Mutational analysis of a nanobody designed against major vault protein

The target is major vault protein from Digenea, possibly a single domain of it: MEGHHKERCAVIRIAQYQYVHVFNENTNVTRLVLGPRTYVCLKDEKISVSPTNMISVPPMHSCLVENPILKSPSGDPVFDANGQVKLRLGCTEYRFHQDPFPLYPGEKLKSSVEKLPVVNTNQALCLRALVDFVDGDGLQRIAGQRWLFEGPGESHIISVS

The starting binder is a 118-residue nanobody, numbered sequentially along its chain: QVQLVESGGGLVQAGGSLRLSCAASGSTFSDLDMGWYRQAPGKQRDFLAVINIRGETDYADSVKGRFTISRDNAKNTAYLQMNSLKVEDTAVYYCAADLRDRTPQYYWGQGTQVTVSS

Modelled complex:
Amino acid sequence: MEGHHKERCAVIRIAQYQYVHVFNENTNVTRLVLGPRTYVCLKDEKISVSPTNMISVPPMHSCLVENPILKSPSGDPVFDANGQVKLRLGCTEYRFHQDPFPLYPGEKLKSSVEKLPVVNTNQALCLRALVDFVDGDGLQRIAGQRWLFEGPGESHIISVS
Amino acid sequence: QVQLVESGGGLVQAGGSLRLSCAASGSTFSDLDMGWYRQAPGKQRDFLAVINIRGETDYADSVKGRFTISRDNAKNTAYLQMNSLKVEDTAVYYCAADLRDRTPQYYWGQGTQVTVSS
């Protein structure tokens, strides 16, 4: 009864701060489509990810994204010869407070949105250098060296290993 | 860099007809999915009609049978033919374009006022 025409004209309403992934059956490329938008699929397209809320990271929080997209020096996504977005496979990337953002095809949210460690006036973090570097105060830090990051203040070195 | 310019809005009596035009520039028009939306004061912007690059269409239930979206790729223009207009069709009408590209790129016109008098 339904499907007498046999047409595959799927229509998806995508809300503000939502996204979908659309797979093209002829090219095998998956691309991102953002809302707000009503999207009419081509005959050779399928929805591979239904409308999903963008990731929202509040102030003083972070999340971890697996397989983040490869970006050019200008910050734009890089694509392969077929038009598929390139990923940094096996890599992870912290994301901090910013405007809501989508996940590109193949990116995954590895951790939930979590609070950053905050160091109060009466608290400190024990930090250890993984490599030689010069810190923000101009002090030379040698690999393996330990020191205290004393509060108050927000630590931005939450993934030093 | 797609620019969209709507035209054809104005005052029309209920039961009348009006045709809106949306001229696109700054990209290959045949790569644009085109759409029409409207927004009445104090309300959300509502979907009306969409036409993809293959000419396939969809309509909001509220305008189906009265409104027709079309495109003329030779003129880089999309149209909204509005028939049997009602007072509740009064709104600012917006053209939208979705450039079919590897990166999401969405464009809106500045809108054209349509006022339907009883």
């Amino acid at each position: 009864m339904e499907g007498h025409h046999k047409e595959r004209c799927a229509v998806i309403r995508i809300a503000q701060y939502q996204y979908v992934h659309v797979f093209n059956e002829n090219t095998n490329v998956t691309r991102l489509v953002l809302g707000p938008r009503t999207y009419v699929c081509l005959k050779d397209e399928k929805i591979s990810v239904s409308p999903t809320n963008m990731i929202s990271v509040p102030p003083m929080h972070s999340c971890l994204v697996e397989n983040p997209i490869l970006k050019s020096p200008s910050g734009d996504p890089v694509f392969d010869a077929n038009g598929q977005v390139k990923l940094r496979l096996g890599c992870t990337e912290y994301r901090f407070h910013q405007d809501p953002f989508p996940l590109y095809p193949g990116e995954k949210l590895k951790s939930s949105v979590e609070k950053l460690p905050v160091v109060n006036t009466n608290q400190a973090l024990c930090l250890r250098a993984l490599v030689d570097f010069v810190d923000g105060d101009g002090l030379q830090r040698i690999a393996g060296q330990r020191w205290l990051f004393e509060g108050p203040g927000e630590s931005h070195i939450i993934s030093v290993s | 860099q797609v620019q969209l310019v709507e035209s054809g809005g104005g005052l029309v009596q209920a039961g009348g007809s009006l045709r809106l035009s949306c001229a696109a520039s700054g990209s290959t028009f045949s790569d644009l999915d085109m759409g029409w939306y409207r927004q009445a004061p104090g309300k959300q912007r509502d979907f009306l009609a969409v036409i993809n690059i293959r000419g396939e269409t969809d309509y909001a239930d509220s305008v189906k049978g009265r409104f027709t979206i079309s495109r003329d790729n030779a003129k880089n223009t999309a149209y909204l033919q509005m028939n049997s207009l009602k007072v509740e069709d009064t709104a600012v009408y917006y053209c939208a374009a979705d450039l079919r590209d590897r990166t999401p790129q969405y464009y809106w016109g500045q809108g054209t006022q349509v006022t339907v008098s009883s």

The site comprises target strands carrying Val11, Arg13, Arg31 to Leu34 and Arg37 to Val40, with the adjoining Cys41 to Glu45 segment and a loop around Phe79. The binder's CDR2 lies against target Val40 and Leu42, while CDR3 reaches Leu34, Arg37, Tyr39 and Phe79. All structures and binding effects described here are computed, and none has been measured.

The first variant combines V50I and D98E. Binder Val50, in CDR2, packs against target Val40, and Asp98, in CDR3, forms a salt bridge with target Arg37. In the prediction, the pair severely compromises binding. No reliable binding mode emerges, so the new contacts are unknown. Both side chains grow by a carbon and may crowd the interface, but their effects cannot be separated.

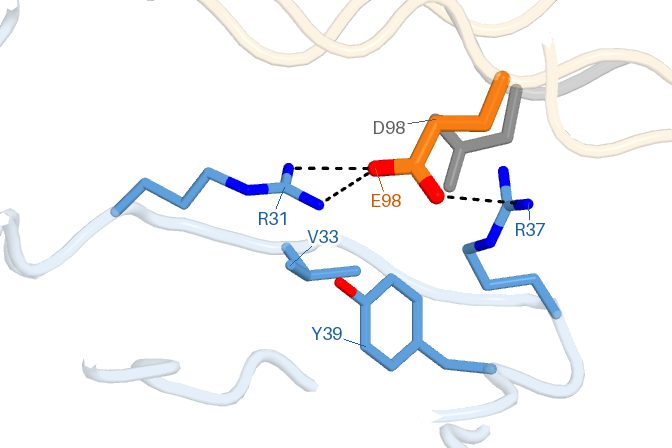
D98E beside target Arg31, Arg37 and Tyr39, with the old side chain in gray, the new one in orange and target residues in blue. The close-ups each come from a single predicted structure, whose polar contacts are dashed; the discussion ignores those that don't recur across predictions.

T103G removes a CDR3 side chain that only grazes target Pro77, Phe79 and Tyr104. In silico, it looks like an improvement on the starting design and is carried forward. Gly103 stays marginally in touch with Phe79, and binder Asp98 stops packing against target Arg37. The contacts do not explain the gain, although glycine may let the loop adopt a less strained shape.

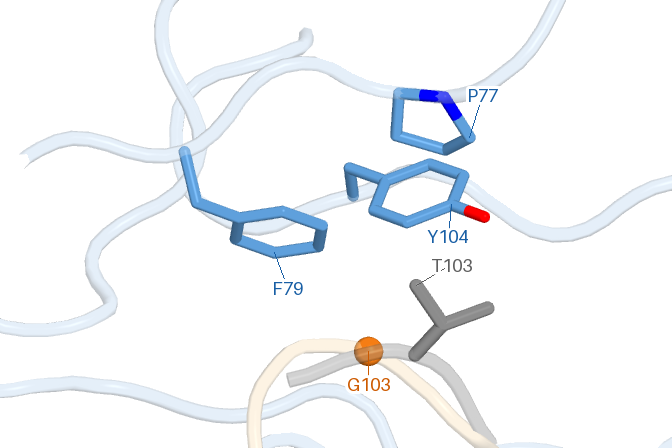
T103G with target Pro77, Phe79 and Tyr104.

R102K alters the neighboring CDR3 arginine, which rests on target Phe79 and Gly83. The variant is predicted to underperform the best design so far. Lysine only brushes Phe79, and binder Tyr106 loses its hold on target Leu34, although salt bridges appear elsewhere. Positive charge alone seems insufficient, perhaps because arginine's flat guanidinium group packs better against this loop.

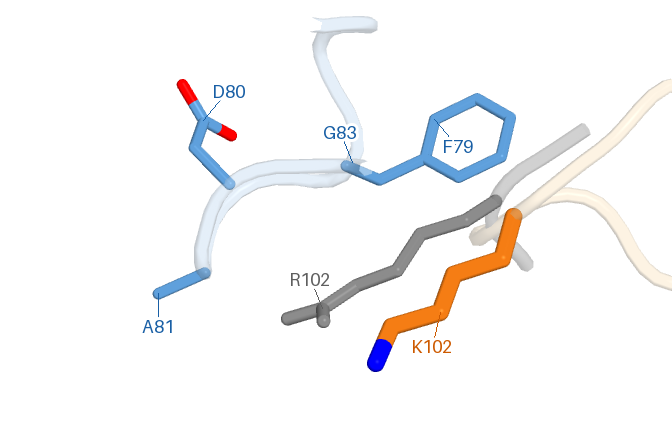
R102K with target Phe79, Asp80, Ala81 and Gly83.

R54Q replaces a CDR2 arginine that packs against target Leu42. The resulting nanobody is predicted to bind more tightly, and the mutation joins T103G. Gln54 keeps the Leu42 contact and hydrogen-bonds to the backbone of target Lys43. Binder Asn52 also gains a hydrogen bond to the target Cys41 backbone and packing on Leu42. A shorter, neutral side chain probably lets CDR2 settle closer to this lysine-bearing loop.

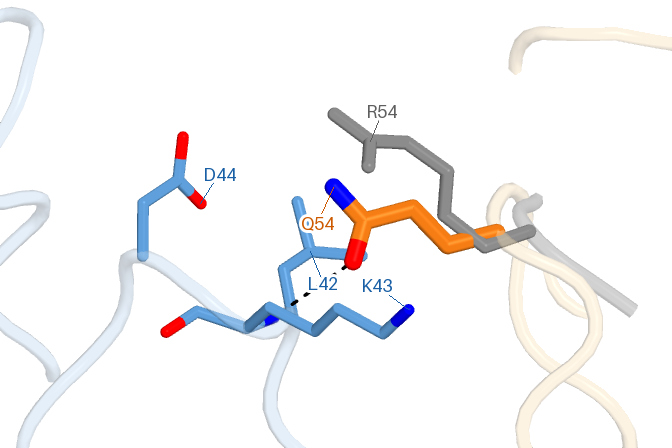
R54Q with target Leu42, Lys43 and Asp44.

R102Y puts an aromatic ring in place of the binder arginine lying on target Phe79. The computed result is much worse. Tyr102 finds no lasting contact, and binder Tyr106 again loses its hydrogen bond to target Leu34. Together with the lysine result, this suggests that arginine's reach and shape help position the rest of CDR3.

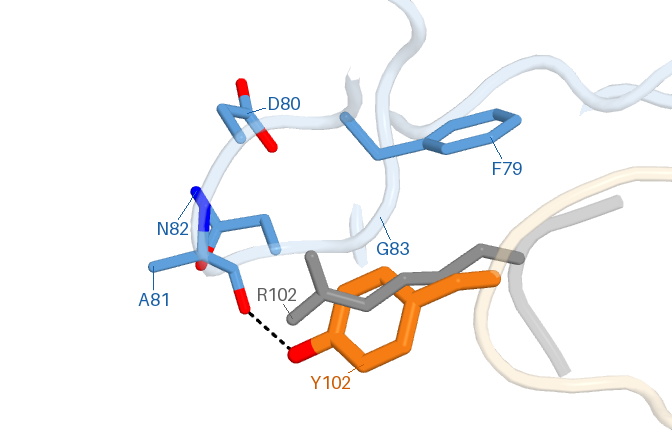
R102Y with the target loop from Phe79 to Gly83.

Y106H changes the CDR3 tyrosine that hydrogen-bonds to the backbone of target Leu34 and packs against Arg37. Relative to the best design so far, it reduces predicted binding. His106 retains the Arg37 contact but not the hydrogen bond. The smaller ring probably cannot span this part of the site as tyrosine does.

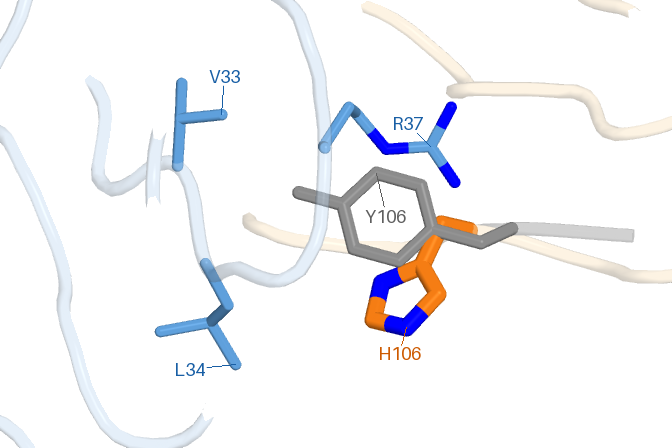
Y106H with target Val33, Leu34 and Arg37.

D58W replaces a CDR2 aspartate that pairs with target Arg8 and Arg13 and touches Val11. According to the model, it weakens binding. Tryptophan keeps the Val11 contact but forfeits the salt bridges, and its added hydrophobic surface appears to be poor compensation on this positively charged patch.

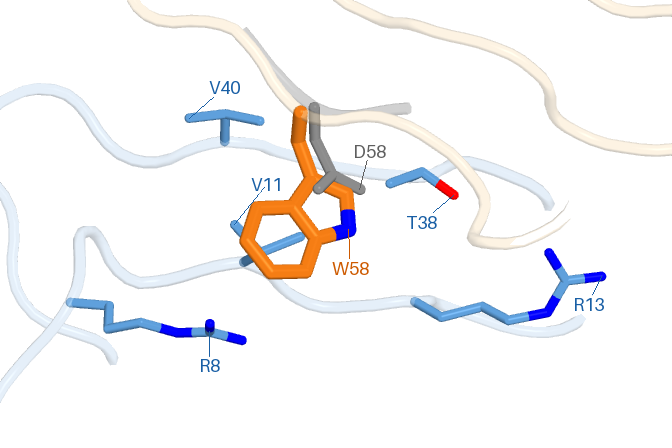
D58W with target Arg8, Val11 and Arg13.

D98L substitutes a similarly sized hydrophobic residue for the CDR3 aspartate packed against target Arg37. Computationally, this looks like a step down. Leu98 packs against target Tyr39 instead, and binder Asp58 loses its salt bridge to Arg8. With target Arg31 and Arg37 nearby, the position probably benefits from a negative charge even when no steady salt bridge forms.

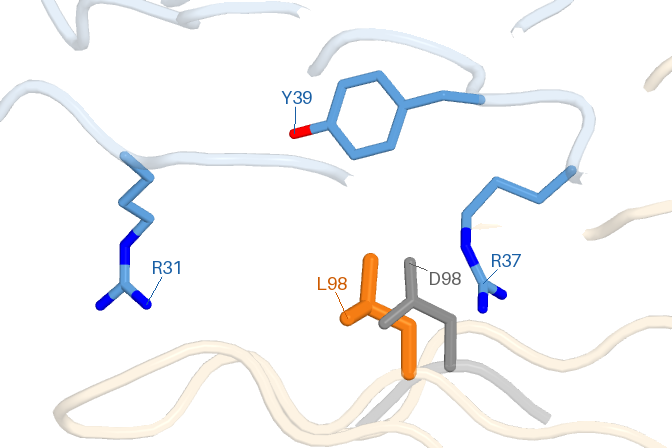
D98L with target Arg31, Arg37 and Tyr39.

E56I changes a CDR2 glutamate that touches target Cys9 and forms a salt bridge with Lys43. The variant is predicted to perform about as well as the best design so far and is not retained. Ile56 packs against target Val40 and Lys43, so hydrophobic contact may roughly offset the lost charge pair.

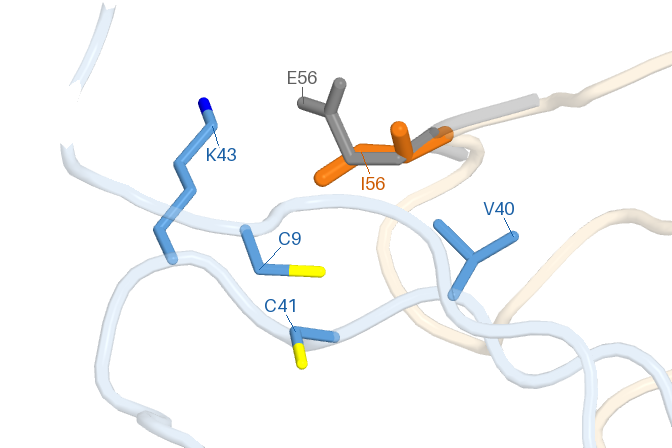
E56I with target Cys9, Val40 and Lys43.

N52Y enlarges the CDR2 asparagine that hydrogen-bonds to the backbone of target Val40 and Cys41 and packs against Val40 and Leu42. The resulting nanobody is predicted to bind far more loosely. Tyr52 bonds to the target backbone at Thr38 and Val40, but the whole binder shifts, and its Gln54 and Glu56 lose their links to target Lys43. The ring is probably too bulky for the original seating.

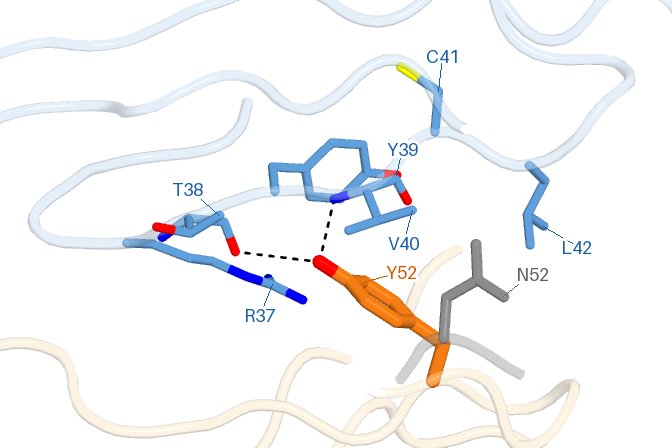
N52Y with the target segment from Arg37 to Leu42.

D101E and P104G come together in CDR3, where Asp101 only skims target Arg31 and Pro104 packs against Leu32 and Leu34. The predicted outcome is far worse. Glu101 makes slight contact with target Gly83, and Gly104 with Arg31, while CDR2 loses salt bridges. Removing proline's hydrophobic packing and rigidity is a plausible cause, but neither mutation is tested alone.

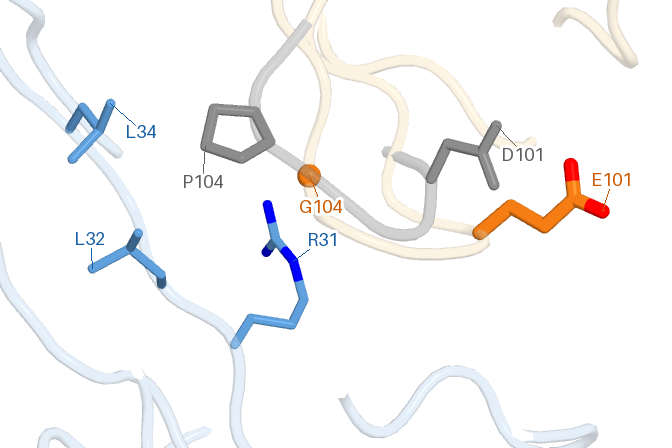
P104G and D101E with target Arg31, Leu32 and Leu34.

I53Y and D98M alter both loops, at a CDR2 isoleucine lying on target Leu42 and the CDR3 aspartate lying on Arg37. Together they sharply reduce predicted binding. The complex cannot be modelled with confidence. Added bulk beside Leu42, lost charge beside Arg37, or both could be responsible.

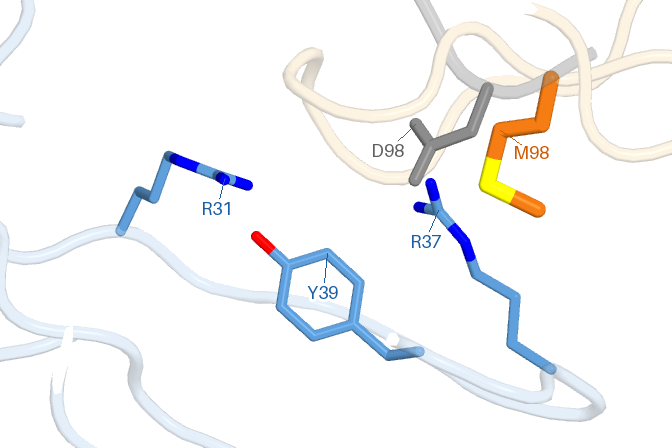
D98M with target Arg31, Arg37 and Tyr39.

The next variant pairs A96S with D98Y. Binder Ala96 lies just within reach of target Arg37, against which Asp98 packs. In the model, binding is badly compromised. Ser96 has no persistent contact, and Tyr98 turns to target Tyr39, as leucine did. The serine's share is unknown, but the result is consistent with a preference for a short acidic residue at position 98.

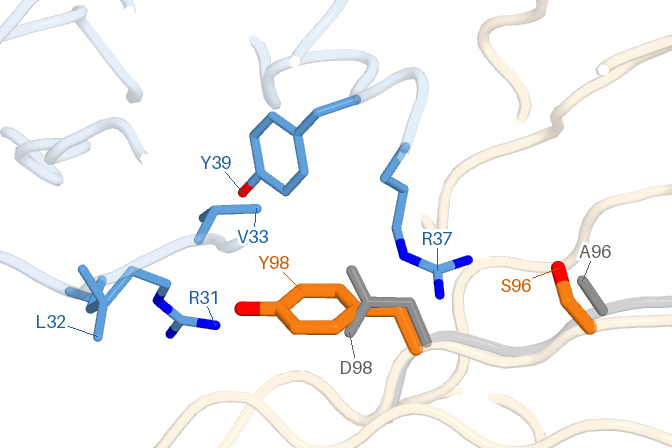
D98Y and A96S with target Arg31, Arg37 and Tyr39.

A96Q and D101Y enlarge CDR3 residues that have only glancing contact with target Arg37 and Arg31, respectively. In silico, the pair looks like an upgrade and is carried forward with T103G and R54Q. Gln96 remains at the edge of Arg37, and Tyr101 lies lightly along target Asp80 to Gly83. Binder Asp98 gains a salt bridge with target Arg31, while Asp58 gains packing on Thr38 and loses its bridge to Arg8. The benefit may be indirect and cannot be assigned to either mutation.

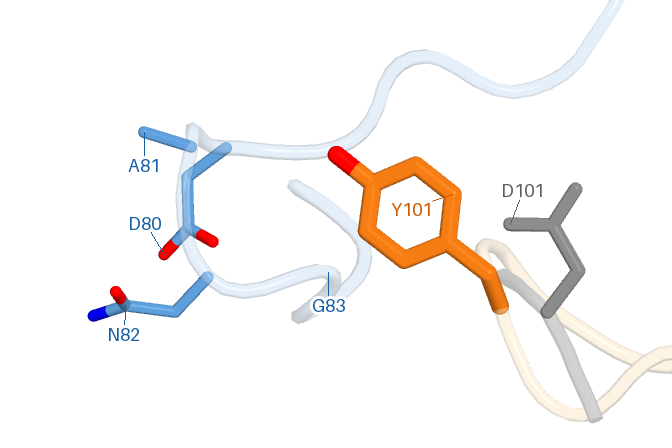
D101Y with target Asp80, Ala81, Asn82 and Gly83.

E56I is then combined with Y106Q. In this background, binder Glu56 packs against target Lys43, while Tyr106 hydrogen-bonds to the Leu34 backbone and packs against Leu34 and Arg37. The variant is predicted to fall short of the best design so far. Ile56 again contacts target Val40 and Lys43. Gln106 bonds to the backbone of Leu34 and Pro36 but no longer packs against Leu34, and binder Arg102 leaves target Phe79. Because E56I was about neutral in an earlier background, Y106Q is the likelier cause, suggesting that the ring matters as well as the hydrogen bond.

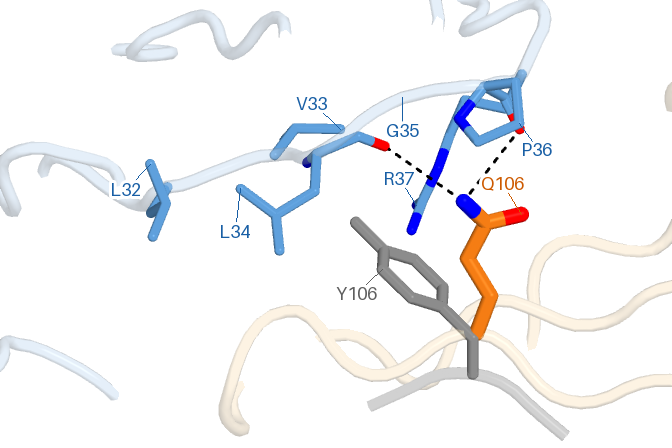
Y106Q with target Leu34, Pro36 and Arg37.

The best design overall carries R54Q, A96Q, D101Y and T103G. Its interface is modelled with confidence, and it is predicted to bind far better than the starting nanobody: QVQLVESGGGLVQAGGSLRLSCAASGSTFSDLDMGWYRQAPGKQRDFLAVINIQGETDYADSVKGRFTISRDNAKNTAYLQMNSLKVEDTAVYYCQADLRYRGPQYYWGQGTQVTVSS

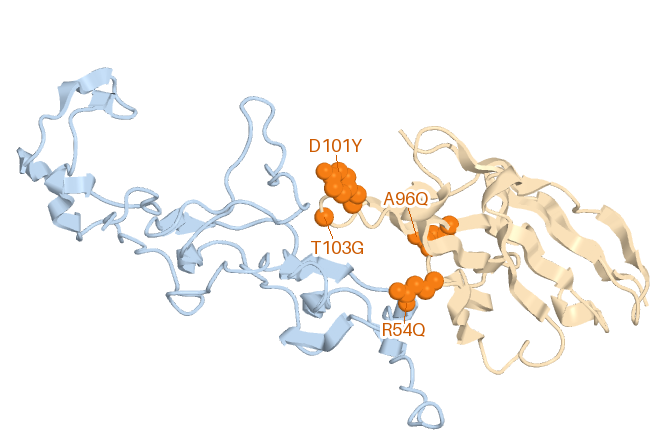
The final complex, with the target in pale blue, the binder in pale orange and side chains that differ from the start as orange spheres.

For this target, the predictions favor a CDR2 that follows the backbone from target Val40 to Lys43, with a small amide at binder position 52 and a neutral hydrogen-bonding glutamine at 54. They favor aspartates at 58, facing target Arg13, and at 98, near Arg31 and Arg37. In CDR3, they support keeping Arg102 on target Phe79, Tyr106 across Leu34 and Arg37, and probably Pro104 on Leu32 and Leu34. Binder Ile53 on target Leu42 and Arg100 against Tyr39 and Glu45 also carry the modelled interface, although neither is tested alone.

The more adaptable positions lie at the margins, where the predictions favor glycine at 103 and the Gln96 and Tyr101 pair, and tolerate isoleucine at 56. They disfavor a bulky ring at 52, hydrophobic replacements for the aspartates facing target arginines, and substitutes for Arg102 or Tyr106 that preserve only part of their chemistry.